Biochemist: The target is a DUF952 domain-containing protein from Streptomyces.

Target sequence: MLLHVVPSAVWSAAPDAPYAPGSLATEGFVHCSADEASALVVAEARYRDVPGPLLVLVIDEERLAGEVRWEGSGGTLFPHVYGPIERDAVTRVLEVRRDADGRARELTPRA

Starting nanobody, numbered sequentially along the chain: EVQLVESGGGLVQPGGSLRLSCAASGFDIVYYDMSWVRQAPGKGLEWIGTIRLGGSTYYNPSLKSLVTISRDNSKNTLYLQMNSLRAEDTATYYCAANEGDSFLIGTLKFQYWGQGTTVTVSS

Predicted starting complex, target first:
């Protein structure tokens, strides 16, 4: 399973199309995380103080048309999806609980 | 339709200050990494700095003491404050945007580019 952090407003903007974040256009792939702990690090490091609900997409990589490559630097590999994320590849949507200081504390089921 | 429109350029004396603006439409800058880039006559593109979604700023180390990037999310507008301007700061200044899912800082690859505004520093 792959995880992807995205603001709710961005995820909901074009709900009838495959999800194609900006990195697909500029880098050729979608940034993903291998586990919940890594997704929370991304949520805190990259999305601190972003308004509105912050989501984590749980992705079944077997449902993706795009290739998944494990790439990175500093001795750690991260999953990159070389293609858009088909909506039916997202099997769950979780929400990041952020505390008053903007720290990403846990992932909760979305209501 | 996405647009980025820079303004505030013009002729300025050495030692002077200038604030450039970039008005964004068609998207909400709060979800984007917003950058300034410049191109001096006959030169390549030079990354100036980026304000990330969430508000953190990053600068080209060679320019860090001369510039300040800010934004006003309620006006959907990005700013570049430049101080102590020199002749070598003469350039066309562009604003540019990437959705916040990118992990690249200091890149010259952007989803959206403005048309640019020209700054001339001359005595």

Structural biologist: Every structure and outcome here is computed, and none is measured.

Biochemist: How does the first trial, R52Y+F103I+L104A+G106Y, change the nanobody's affinity?

Structural biologist: It is predicted to fall sharply. Originally, binder F103 rests against target H31 and R46, L104 against target E27, and R52 near target R46, while G106 has no stable partner. The variant cannot be placed reliably, and no single mutation can be blamed.

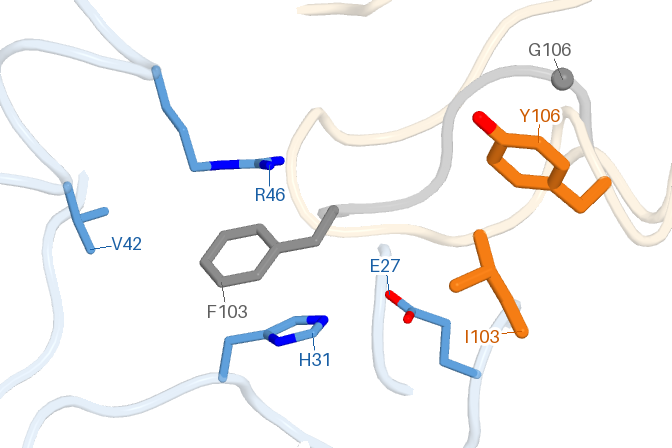
F103I+G106Y overlaid on the starting pose near target E27, H31 and R46, with old side chains gray, new ones orange and target residues blue. The close-ups each come from a single predicted structure, whose polar contacts are dashed; only those that persist from model to model count as bonds in the text.

Biochemist: Call the best design so far the template. True or false: Y31V+R52L+G54Q+F103L binds about as well as the template.

Structural biologist: False; predicted binding is far weaker. In the template, CDR1 residue Y31 covers target P7, A9, V10 and V50, and G54 grazes target D49. Losing the rings at binder positions 31 and 103 may cost packing, but the variant's pose is too uncertain to tell.

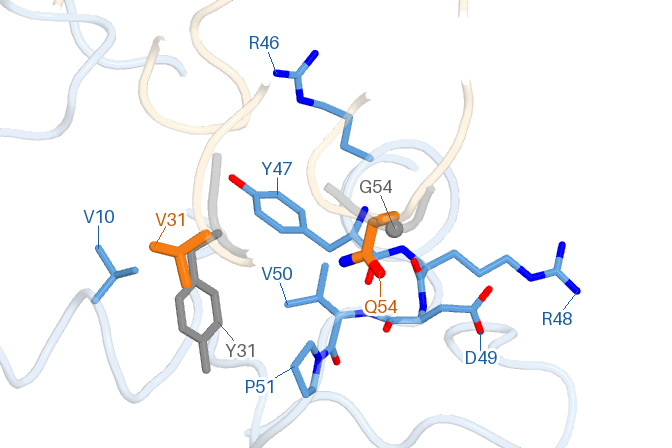
Y31V+G54Q overlaid on the template's pose near target V10, D49 and V50.

Biochemist: Evaluate the effect of Y31I alone.

Structural biologist: Computed affinity decreases greatly, and no dependable pose emerges. Isoleucine is hydrophobic, but it probably cannot span the target's nonpolar patch from P7 to V50 as a broad ring does.

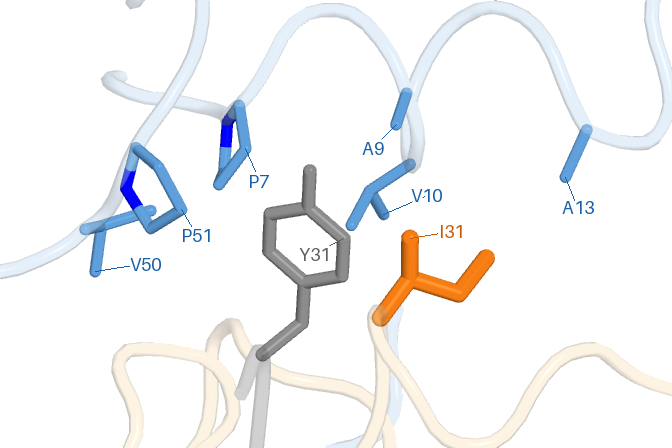
Y31I beside target P7, A9, V10 and V50.

Biochemist: What does F103R do to recognition of the target?

Structural biologist: Predicted recognition suffers badly. The new contacts are uncertain, but the mutation puts a positive charge where a neutral CDR3 ring lies against target H31 and R46. Repulsion from that arginine is plausible.

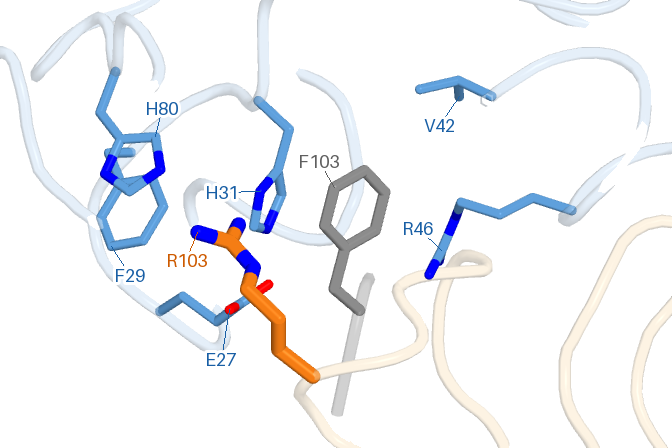
F103R overlaid on the template's pose near target E27, H31 and R46.

Biochemist: Where does D101L belong: stronger binder, weaker binder or no change?

Structural biologist: A much weaker binder, by prediction, with no clear placement. Binder D101 nestles against target P21, G22 and S23, hydrogen bonding to the backbone of the latter two and to the serine side chain. Leucine's side chain cannot make such bonds, which likely explains the loss.

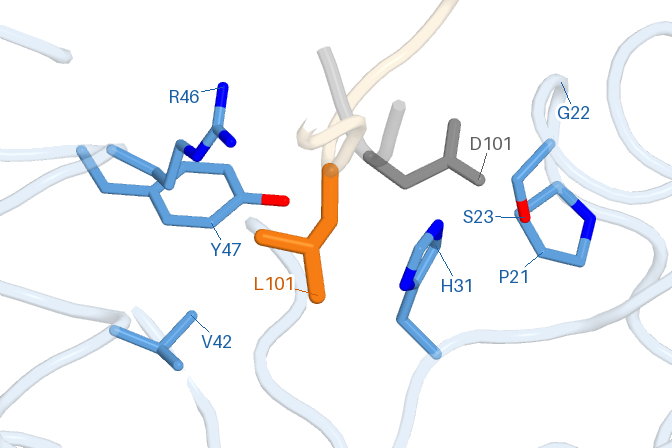
D101L beside target P21, G22 and S23.

Biochemist: How does E99S change affinity?

Structural biologist: It raises predicted affinity, so this variant becomes the template. Serine, like glutamate, hydrogen bonds to the backbone of target G22. Elsewhere, binder Y32 now meets target V10, N98 meets target G22, and the D101 backbone bonds to target Y47, though D101 stops packing against target S23. A smaller residue may let CDR3 settle more comfortably.

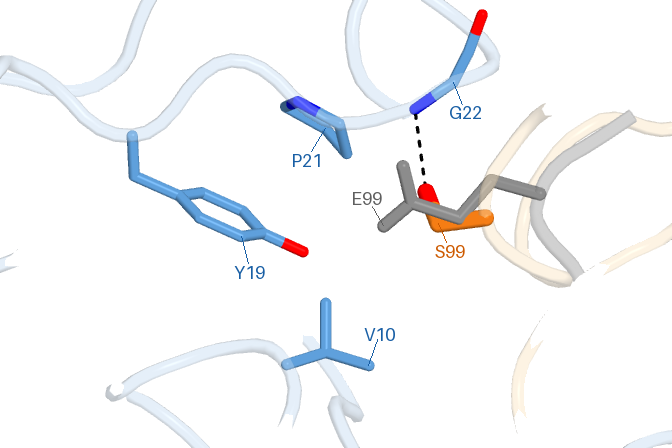
E99S beside target Y19, P21 and G22.

Biochemist: True or false: D101E+S102D+F103T+Q111Y binds about as well as this template.

Structural biologist: False; it is expected to bind far worse. All four binder positions engage the target in the template: D101 around G22 and S23, S102 at S23, T26 and R46, F103 at E27, H31 and R46, and Q111 from A20 to G22. Without a trustworthy pose, I cannot say which contacts survive or which mutation matters most.

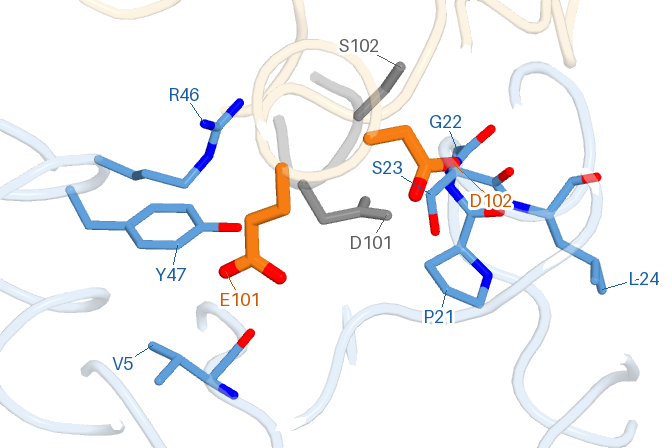
D101E+S102D overlaid on the template's pose near target G22, S23 and R46.

Biochemist: What is your assessment of G100H?

Structural biologist: Modelled affinity increases, and the mutation joins the template. Glycine offers only a backbone hydrogen bond to target R46. Histidine keeps it, adds a bond to that residue's backbone, and lies against target R46 and Y47. It seems to fill unused space with a ring that can both pack and hydrogen bond.

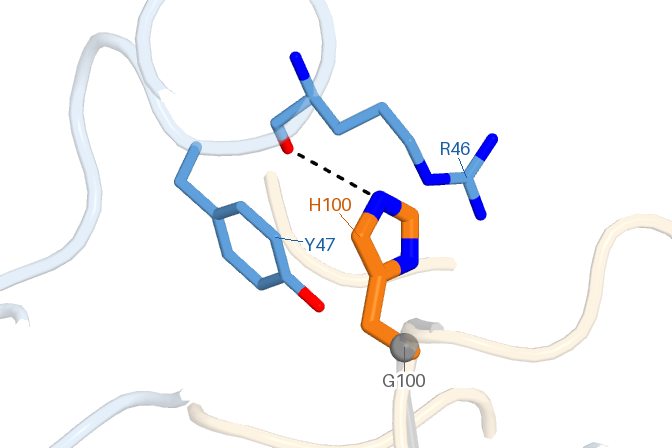
G100H beside target R46 and Y47.

Biochemist: Help me understand how V30T+S99G+F103Y+F110Y affects recognition.

Structural biologist: Predicted recognition improves, and all four enter the template. T30 keeps valine's contact with target P51, and Y103 keeps phenylalanine's packing and its backbone bond to target E27. G99 gives up the bond to target G22, while position 110 now skims target T26 instead of A25.

Elsewhere, binder H100 reaches target V6 and P7, and R52 bonds to the backbone of target R46, although Y31 lets go of target P51 and Y32 of target V10. Glycine's flexibility might help seat the histidine, but no mutation can be credited individually.

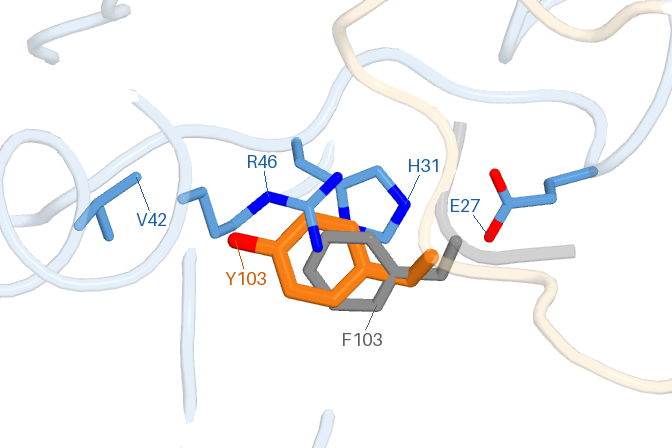
F103Y beside target E27, H31, V42 and R46.

Biochemist: Is Q111R a stronger binder, a weaker binder or no change?

Structural biologist: A far weaker binder in the prediction. Glutamine only brushes target G22 and T26, and arginine only brushes target A25 and T26. These marginal contacts do not explain so large a loss.

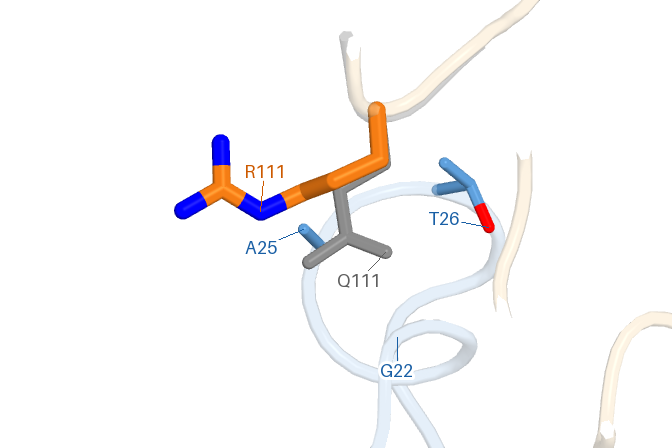
Q111R beside target G22, A25 and T26.

Biochemist: How does S102G+Y103N+L104F+Y110I change affinity?

Structural biologist: Computed affinity drops steeply, leaving no credible pose. In the template, the S102 backbone bonds to target R46, L104 leans on target T26 and E27, and Y110 is peripheral. Removing the Y103 ring from target H31 and R46 may contribute, as may loosening the loop with glycine, but the effects cannot be separated.

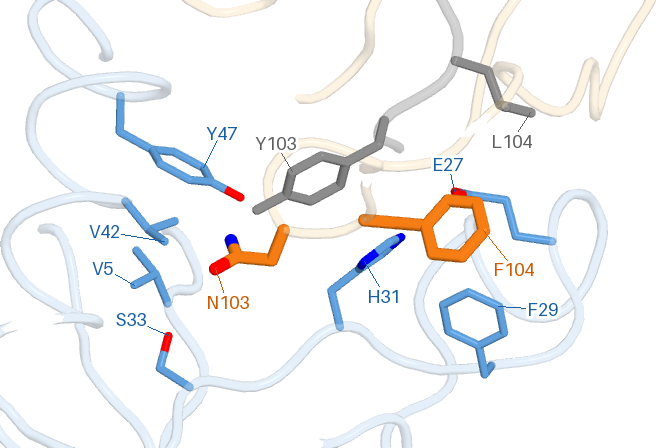
Y103N+L104F overlaid on the template's pose near target E27, F29 and H31.

Biochemist: True or false: Y31V alone binds about as well as the template.

Structural biologist: False; it is predicted to bind worse. Valine retains target V10 but loses P7, A9 and V50. Binder T30 also leaves target P51, L53 leaves target Y47, and Y103 loses its bond to target E27. New hydrogen bonds from binder S56 to target D49 apparently do not compensate. As with isoleucine, a branched aliphatic side chain seems a poor substitute for the ring.

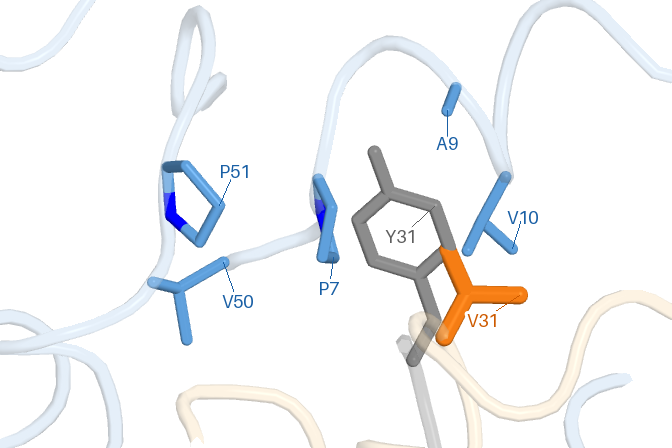
Y31V beside target P7, A9, V10 and V50.

Biochemist: Evaluate D101E by itself.

Structural biologist: Predicted affinity decreases greatly. Glutamate preserves the packing and the bonds to the backbone of target G22 and S23, but misses the serine side chain. Binder H100 and Y103 lose backbone bonds to target R46 and E27 respectively, and L104 leaves target T26, though Q111 gains packing against target G22. The charge is unchanged, so the extra length probably disturbs the loop's fit.

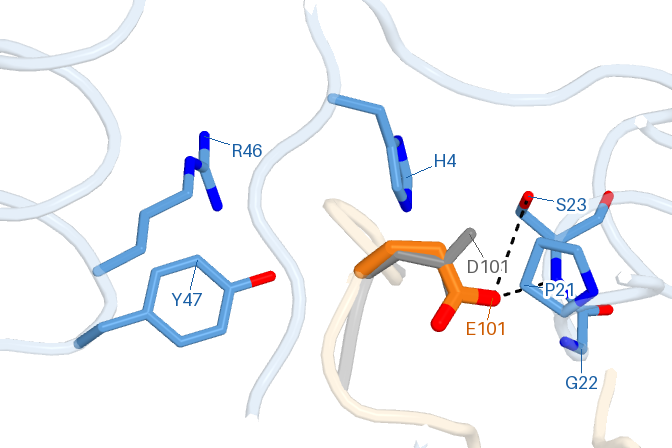
D101E beside target P21, G22, S23 and R46.

Biochemist: I wonder how H100Q affects recognition.

Structural biologist: Modelled recognition suffers greatly. In this template, H100 sits among target V6, P7, V10 and Y47 and hydrogen bonds to target Y19 and Y47. Glutamine manages only packing against target Y47 and a bond to the backbone of target R46, to which binder R52 no longer bonds. Binder K109 and Q111 gain contacts with target T26 and G22, but a flexible amide apparently cannot fill the pocket as the ring does.

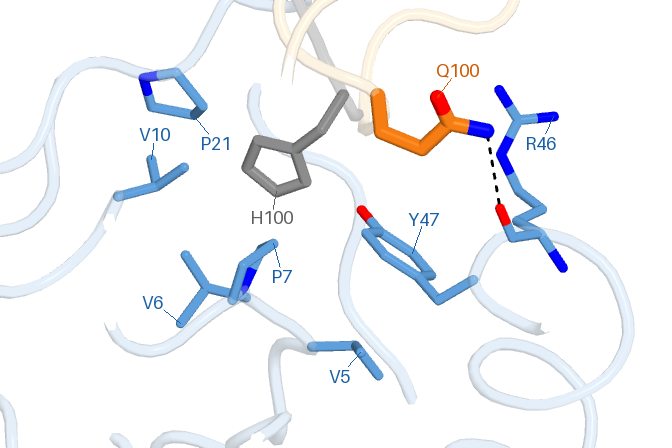
H100Q beside target V6, P7, V10 and Y47.

Biochemist: How would you sort H100Y: stronger, weaker or unchanged?

Structural biologist: Much weaker, as computed, and its position on the target is unresolved. A ring alone seems insufficient. Tyrosine may be too long for the pocket, and it lacks histidine's hydrogen-bonding ring nitrogens.

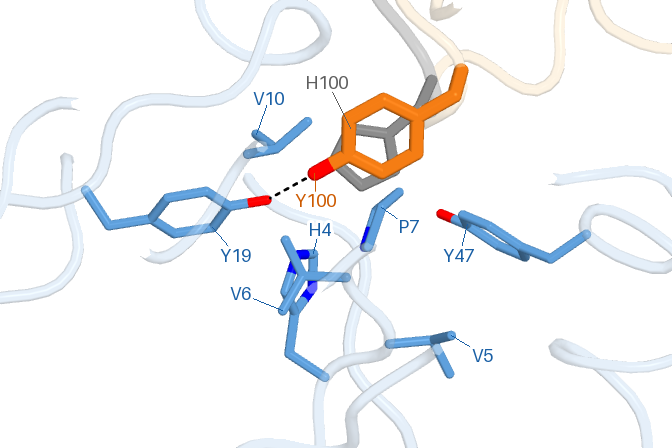
H100Y beside target V6, P7, Y19 and Y47.

Biochemist: How does R52E change affinity?

Structural biologist: It lowers predicted affinity sharply. Binder R52, in CDR2, is close to the like charge of target R46, but also packs against that residue and bonds to its backbone. Glutamate hardly reaches it, and the pose shifts: binder T30 loses target P51, and H100 loses target V10 and its backbone bond to target R46. Arginine's reach and hydrogen bond probably outweigh the repulsion.

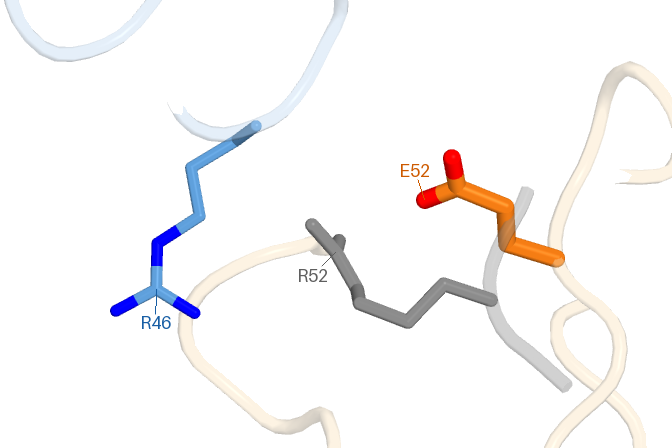
R52E beside target R46.

Biochemist: Which design is best overall?

Structural biologist: The template from the ninth trial, carrying V30T+E99G+G100H+F103Y+F110Y relative to the start. It is predicted to bind far better than the starting nanobody, with a confidently modelled interface.

Final sequence: EVQLVESGGGLVQPGGSLRLSCAASGFDITYYDMSWVRQAPGKGLEWIGTIRLGGSTYYNPSLKSLVTISRDNSKNTLYLQMNSLRAEDTATYYCAANGHDSYLIGTLKYQYWGQGTTVTVSS

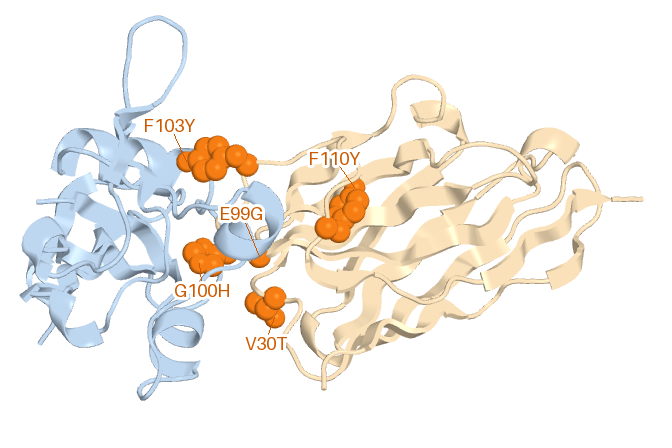
The final complex, with the target pale blue, the binder pale orange and side chains that differ from the start as orange spheres.

Biochemist: What does this target want from a binder?

Structural biologist: The predictions favor a closely fitted CDR3. That means histidine at 100 for the pocket around target V6, P7, Y19 and Y47, aspartate at 101 for target G22 and S23, and phenylalanine or tyrosine at 103 against target H31 and R46. Binder S102 and L104 add supporting contacts, and a small residue appears to suit position 99.

Outside that loop, they favor tyrosine at 31 over the target's nonpolar patch and arginine at 52 alongside target R46, with T30 against target P51 and L53 against target Y47 and V50.

They disfavor valine or isoleucine at binder position 31, glutamate at 52, glutamine or tyrosine at 100, leucine or glutamate at 101, and arginine at 103 or 111. Matching charge or hydrophobicity alone does not appear to be enough here, because side-chain length, shape and hydrogen bonding also have to fit.